Biochemist: The target is a phage repressor protein from Gammaproteobacteria: MDTKSAEAVISRLKLLLRADSDAELCRVTGVNKQTLSNWKSRNSVPYSLCVQIAEEKAVSLDWLLTGSGPMTRGAAPETAQVAEPSATYVTNPKERALLELFKELSEEDQREICRDAEEKKRMSDIEAQLKEVQAKLDALKNTG

The starting nanobody, numbered sequentially, is: EVQLVESGGGLVQAGGSLRLSCVASGITLGNKILAWYRQPPGNERDWVATIGIYGTNYADSVKGRFTVSRDNAKNTLYLQMNSLEPEDTATYYCWDLANQIWGQGTLVTVSS

Modelled complex:
Amino acid sequence: MDTKSAEAVISRLKLLLRADSDAELCRVTGVNKQTLSNWKSRNSVPYSLCVQIAEEKAVSLDWLLTGSGPMTRGAAPETAQVAEPSATYVTNPKERALLELFKELSEEDQREICRDAEEKKRMSDIEAQLKEVQAKLDALKNTG
Amino acid sequence: EVQLVESGGGLVQAGGSLRLSCVASGITLGNKILAWYRQPPGNERDWVATIGIYGTNYADSVKGRFTVSRDNAKNTLYLQMNSLEPEDTATYYCWDLANQIWGQGTLVTVSS
């Protein structure tokens, strides 16, 4: 699929706005169904809507229009760190330090650390899901 | 700080009309995407209408009876409700997409 097509852009808008369907996207944005259908059928990217949503939600317009790069704005790489090819995707100093230590370990130790990390991630994912649900409930309750 | 304050609710007979207001402070409404939702007693919050740069979209249950508009000079979003039915009884909330905030709501009761 062409990531710059109107359909691809509309799919990313649905993802960003947590709209499970075209109907929900229309509800959230105020766009009527005929207009949305015309954009898809004519491959007409809704640039004005994209600019407005990107500005309102602090989201990368590049990601929204092309599918490239990070979804959120403002992620900057650290400039003072020792860089390796894999480190170009790592912006957290603790992650870089951990990766450096990991590379010094034997393959057996690396494998065990990966297993331990997977288990900790599963536990952390459960905790994060609980916090996310609670935050959404609190937001709905506070504003009505 | 951003706040939305709804007003204009009350008791009205079936077939009657009300106009709800949502006054914003801490933000300029401009062409921002804004919506009305309602929560009937004992039920979940339902979408009513959204106004954005491409126009206004309405829930099927209110289409033709409700009109959303805004007055940027007064920084206010309006919901004109005509031909009210008992099923329209709910607490009405305005909502701002950008800041993901709600107002405190205004109660509309439609009696037979």

None of these binders has been made or assayed; all structures and binding effects are predictions.

What do G30A, G52N and L97F do?

Structural biologist: They are predicted to stabilize the complex greatly, and all are kept. The pose shifts. In CDR3, Phe97 retains leucine's contacts with target Leu17 and Val28, reaches Ile53, Glu56 and Lys57, and hydrogen-bonds to that lysine through its backbone. In CDR2, Asn52 bonds to the backbone of target Thr29 and Gly30, where glycine hardly made contact. Ala30 stays off the interface. The ring and amide plausibly both help.

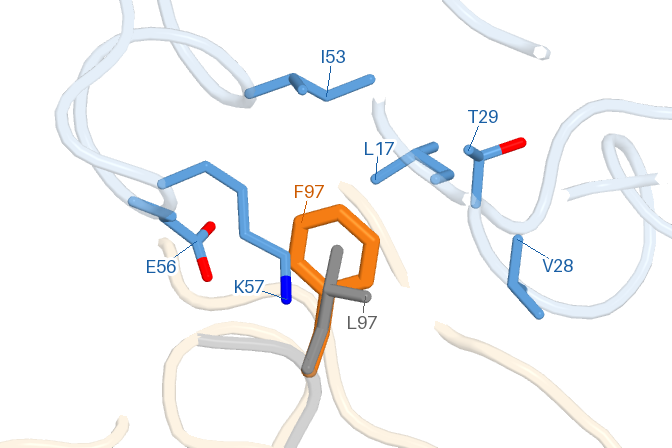
L97F beside target Leu17, Val28 and Lys57, with the old side chain gray, the new orange and the target blue. In every panel, a dashed line is a polar contact in that particular model; the text counts only contacts that most of the models share.

Biochemist: What about T50L, I53V, Y54V and G55I?

Structural biologist: This CDR2 mutant is far less likely to bind, by the model, and has no reliable pose. Leucine lacks the hydroxyl that Thr50 offers to the backbone of target Arg27, and the valines shrink side chains that lay against target Ser48, Gln52, Trp39 and Leu49.

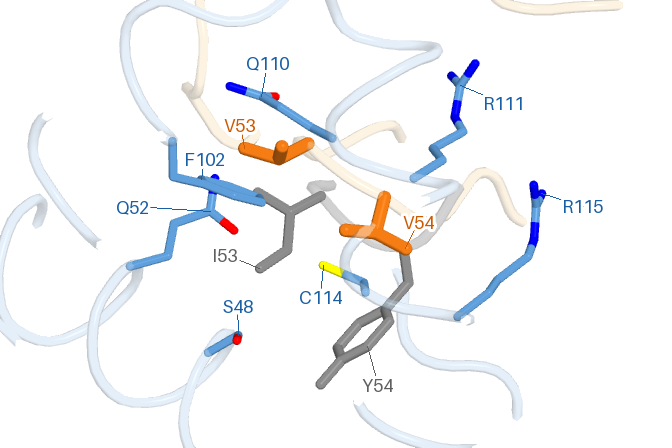
Y54V and I53V, with target Ser48 and Gln52.

Biochemist: And I33A with I53K?

Structural biologist: The pair is predicted to be strongly deleterious, leaving the pose uncertain. Ile33 in CDR1 rested against target Thr29, Gln52 and Glu56, a span alanine probably cannot cover. Lysine also brings a charge near target Ser48 and Gln52.

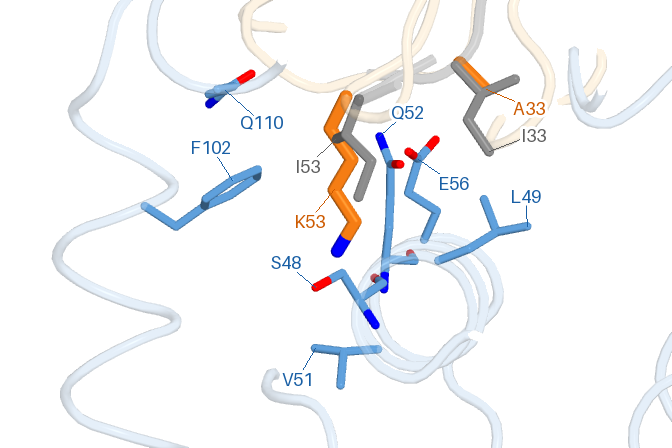
I33A and I53K, with target Ser48, Gln52 and Glu56.

Biochemist: How do K32R, I33L, F97Y and A98N fare?

Structural biologist: They are predicted to destabilize the complex severely, and no dependable pose emerges. All four original residues touched target Glu56, so even conservative mutations may together spoil a close fit.

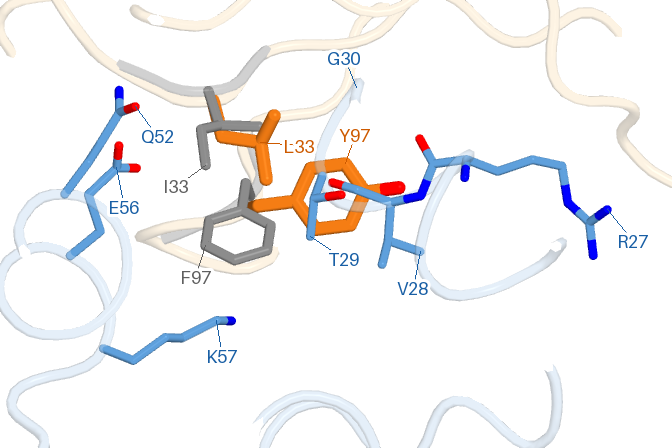
F97Y and I33L, with target Val28, Thr29 and Glu56.

Biochemist: What happens with N52Q and N57L?

Structural biologist: By the model, binding becomes much less likely, with no clear placement. Both asparagines hydrogen-bonded to the target backbone, Asn52 at Thr29 and Gly30, Asn57 at Val31. Glutamine may overreach, and leucine's side chain cannot form such bonds.

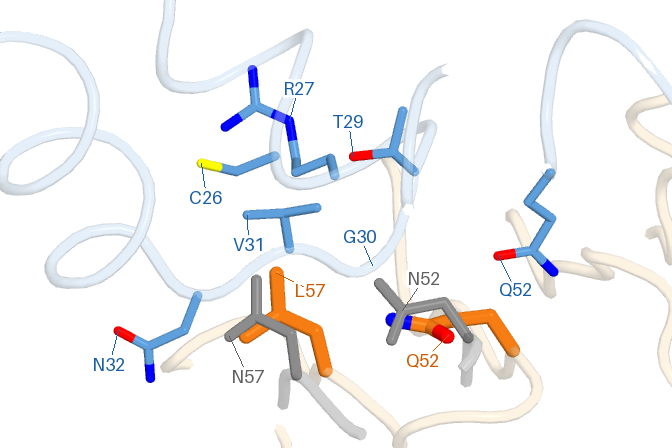
N57L and N52Q, with target Thr29, Gly30 and Val31.

Biochemist: And I33L, I51N, I53T and F97Q?

Structural biologist: The predicted effect is highly deleterious, and the pose is unresolved. Glutamine puts a polar group where Phe97 covered target Leu17, Val28 and Ile53. The binder's Ile33 and Ile53 also touched the target; Ile51 had no lasting contact but may support the fold.

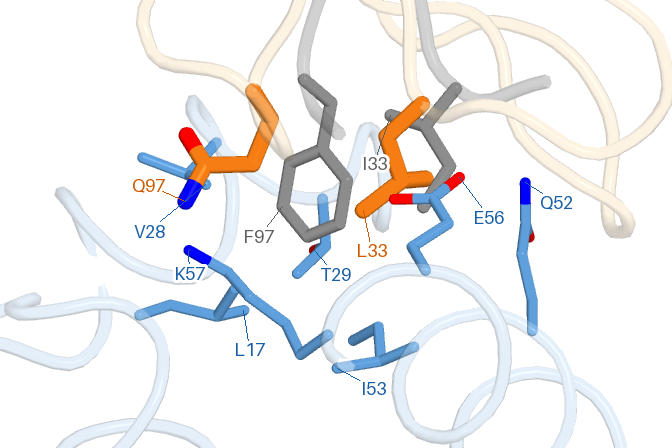
I33L and F97Q, with target Leu17, Thr29 and Ile53.

Biochemist: What comes of I53R and Y54F?

Structural biologist: They are predicted to be beneficial, giving the best design so far. In a shifted pose, Arg53 keeps isoleucine's contact with target Gln52, while Phe54 lies against Ser48 instead of tyrosine's partners, Trp39 and Leu49. Like-charge proximity between binder Asp96 and target Glu56 also disappears, which may help, but the contacts don't clearly explain the gain.

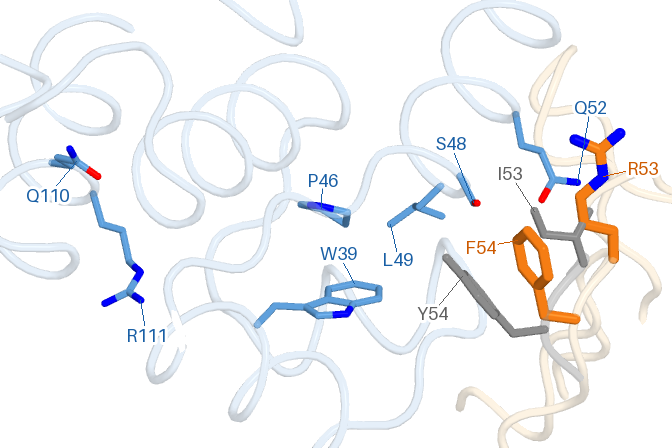
Y54F and I53R, with target Trp39, Ser48 and Gln52.

Biochemist: How about N52R, F54G and F97P?

Structural biologist: The model makes this mutant far less likely to bind and cannot place it reliably. It replaces the amide bonded to target Thr29 and removes two contacting rings. Proline also lacks a backbone NH, which could disrupt the bond to target Lys57.

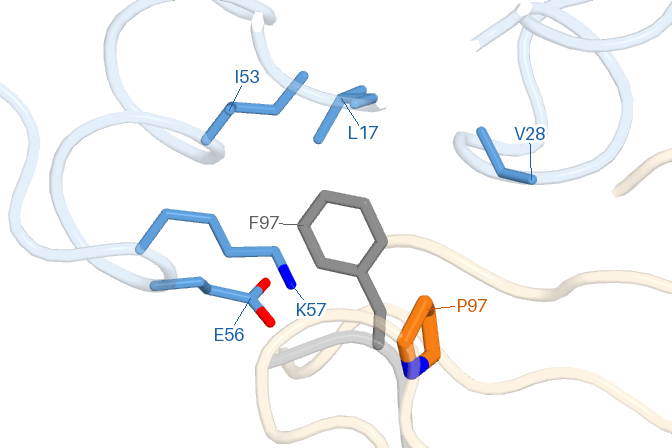
F97P, with target Leu17, Ile53 and Lys57.

Biochemist: And T28S, L29I, G55S and Q100D?

Structural biologist: These are predicted to stabilize the complex and are carried forward. Ser55 adds a hydrogen bond to the backbone of target Gly30, where glycine had no stable contact. Binder positions 28 and 29 remain off the interface, and Asp100 loses glutamine's glancing touch on target Lys57. The serine is a plausible contributor, though not isolated. In this design Arg53 also forms a salt bridge with target Glu55.

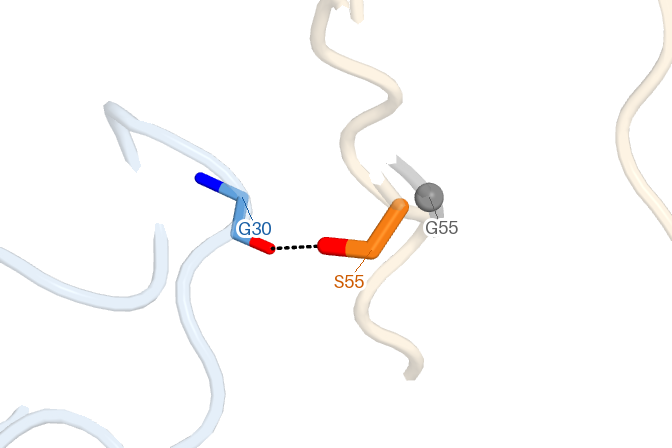
G55S, with target Gly30.

Biochemist: What about I33R, N52L, F54L and N57Q?

Structural biologist: A strongly deleterious effect is predicted, without a trustworthy pose. Both backbone-binding asparagines go, leucine replaces the ring on target Ser48, and a long, charged arginine may not fit where Ile33 met target Thr29.

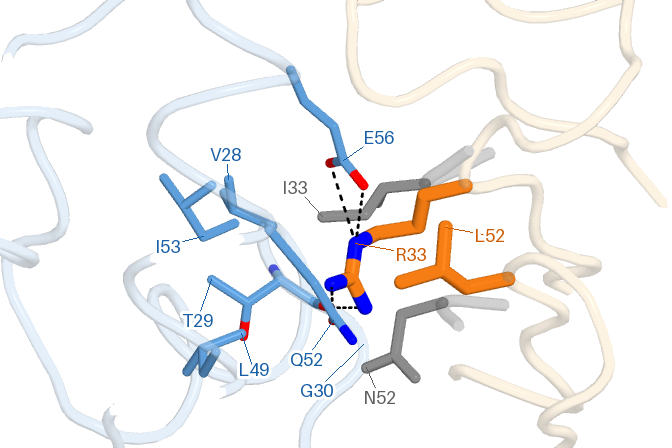
I33R and N52L, with target Thr29, Gln52 and Glu56.

Biochemist: What do I33L, R53S and F97W do?

Structural biologist: They are predicted to destabilize the complex sharply. Leu33 no longer packs against target Gln52 and Glu56. Ser53 hydrogen-bonds to target Gln52 but loses the Glu55 salt bridge. Trp97 keeps phenylalanine's packing partners but not its backbone bond to target Lys57, and binder Trp95 leaves target Val28. New contacts, including a salt bridge from binder Lys32 to target Glu56, apparently don't compensate.

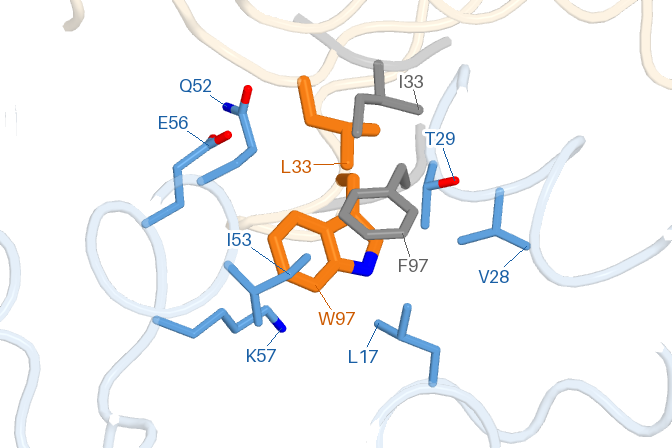
F97W and I33L, with target Thr29, Glu56 and Lys57.

Biochemist: And R53K, F97D and A98T?

Structural biologist: Binding is far less likely, by the model, and the pose is undetermined. Lysine preserves arginine's charge, but aspartate puts a negative charge by the target's hydrophobic Leu17 and Ile53 and acidic Glu56. Threonine might also crowd that glutamate, which Ala98 touched.

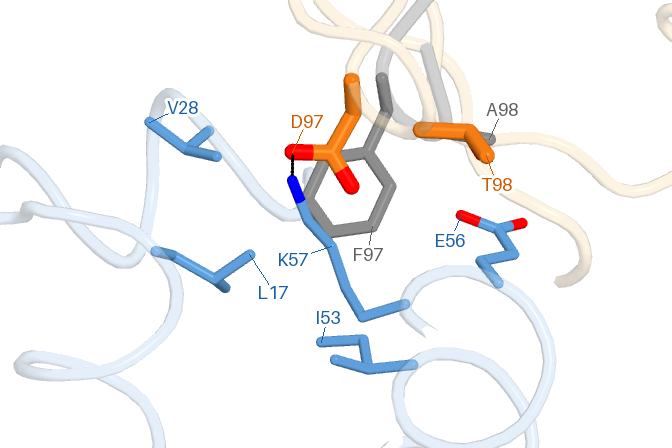
F97D and A98T, with target Leu17, Ile53 and Glu56.

Biochemist: How do N52K, N57I, W95R and F97V fare?

Structural biologist: They are predicted to be very deleterious, with no convincing pose. The mutant gives up both asparagines along the target's Thr29 to Val31 backbone and both CDR3 rings covering target Val28, Leu17 and Ile53, so either loss could be responsible.

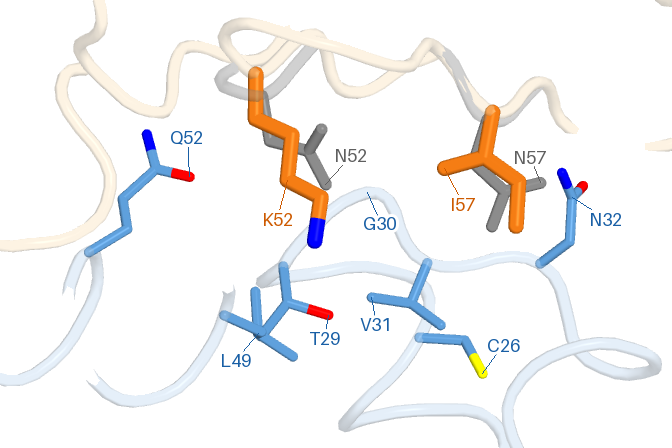
N57I and N52K, with target Thr29, Gly30 and Val31.

Biochemist: What about R53L with D100S?

Structural biologist: That mutant is less likely to bind, by the model. Leu53 only grazes target Gln52, losing arginine's backbone bond there and its salt bridge to Glu55. The pose shifts, and binder Trp95 comes off target Val28. Position 100 makes little contact either way, so losing arginine seems the likelier cause.

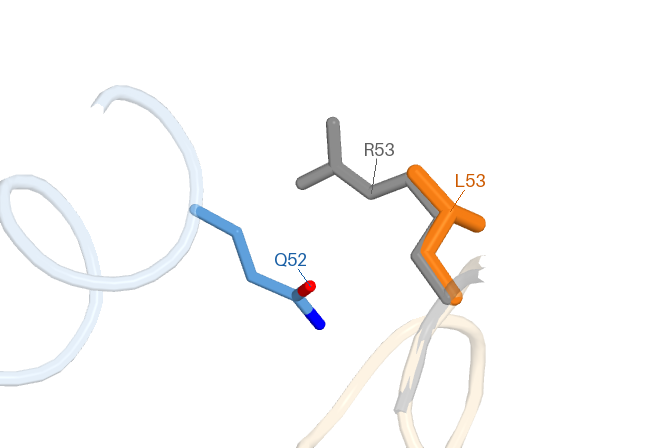
R53L, with target Gln52.

Biochemist: And N31L, N57S and F97Y?

Structural biologist: Severe destabilization is predicted, and the placement is unclear. Asn31 bonded to target Gln52 through its backbone, which leucine could still do. However, serine may be too short to replace Asn57 at target Val31, and tyrosine adds a hydroxyl near hydrophobic side chains.

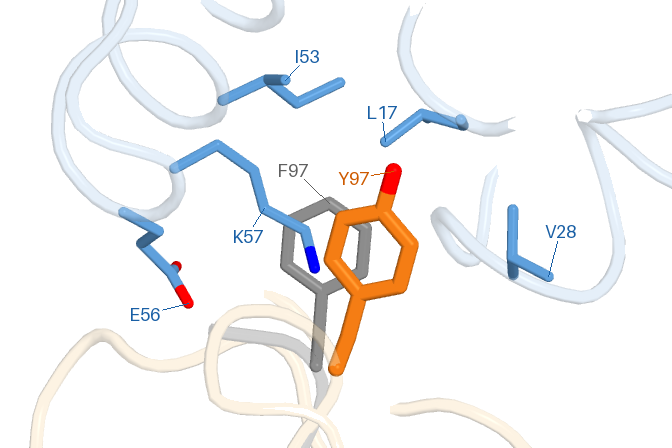
F97Y, with target Leu17, Val28 and Ile53.

Biochemist: What happens with T56F, N57W and F97Y?

Structural biologist: They too are predicted to be strongly deleterious, with no settled pose. Thr56 merely brushed target Gly30, and Asn57 fitted against Gly30, Val31 and Asn32. Two large rings could crowd that loop, besides any cost of Tyr97.

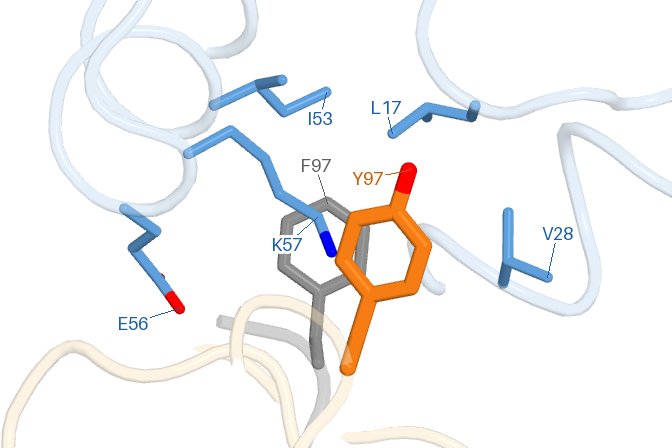
F97Y, with target Ile53, Glu56 and Lys57.

Biochemist: And T50V, N52K and F97Y?

Structural biologist: The model finds binding much less likely and offers no firm pose. Valine mimics threonine's shape without the hydroxyl for target Arg27, and lysine replaces the amide at target Thr29. Every Tyr97 mutant fares poorly, but always alongside other mutations.

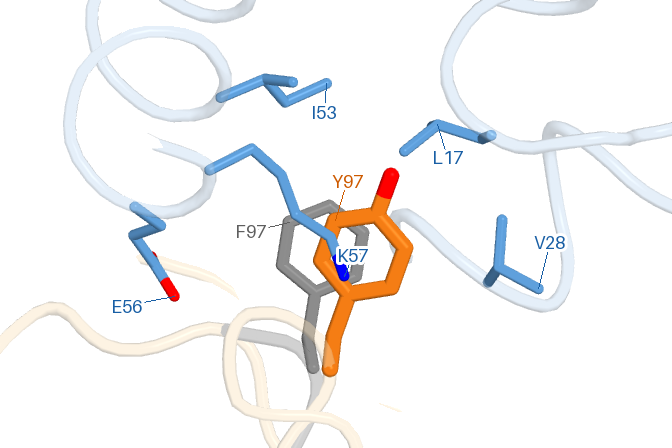
F97Y, with target Leu17, Glu56 and Lys57.

Biochemist: What do A30S, L34A and S55N do?

Structural biologist: They are predicted to be roughly neutral and are not kept. Asn55 makes the same hydrogen bond as serine to the backbone of target Gly30, and binder positions 30 and 34 have no lasting target contact before or after.

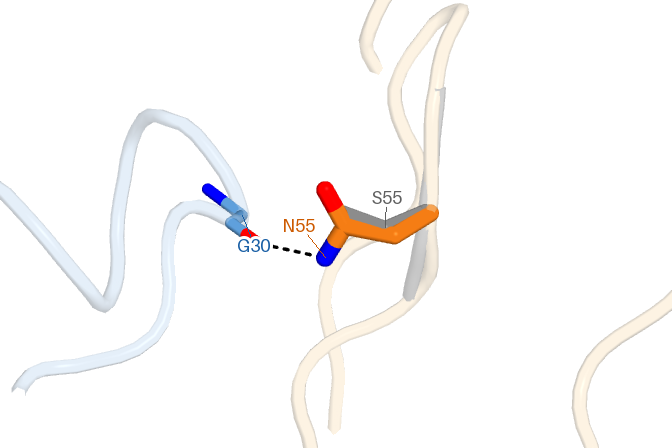
S55N, with target Gly30.

Biochemist: Which design comes out best overall?

Structural biologist: The one combining T28S, L29I, G30A, G52N, I53R, Y54F, G55S, L97F and Q100D. It has a confidently modelled interface and is predicted to be far more likely to bind than the start: EVQLVESGGGLVQAGGSLRLSCVASGISIANKILAWYRQPPGNERDWVATINRFSTNYADSVKGRFTVSRDNAKNTLYLQMNSLEPEDTATYYCWDFANDIWGQGTLVTVSS

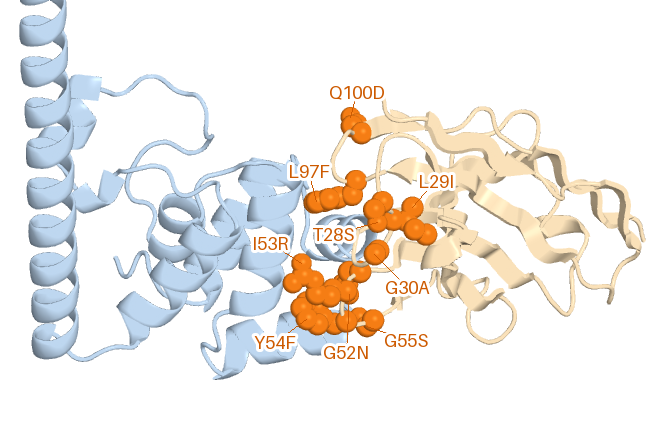
The final complex, with the target pale blue, the binder pale orange and mutated side chains as orange spheres.

Biochemist: What does this target want from a binder?

Structural biologist: The predictions favor compact polar side chains along the target backbone from Arg27 to Val31: Thr50, Asn52, Asn57 and serine or asparagine at 55, supported by framework Trp47. They favor hydrophobic cover nearby, with Phe97 on target Leu17 and Ile53, Trp95 on Val28, Ile33 on Thr29 and Phe54 on Ser48. Binder Arg53 suits target Gln52 and Glu55.

They argue against bulky or nonpolar replacements for the backbone-binding residues, polar or charged groups at binder position 97, and even close substitutes for Ile33 and Phe97. Because the mutations come in groups, these preferences remain inferences.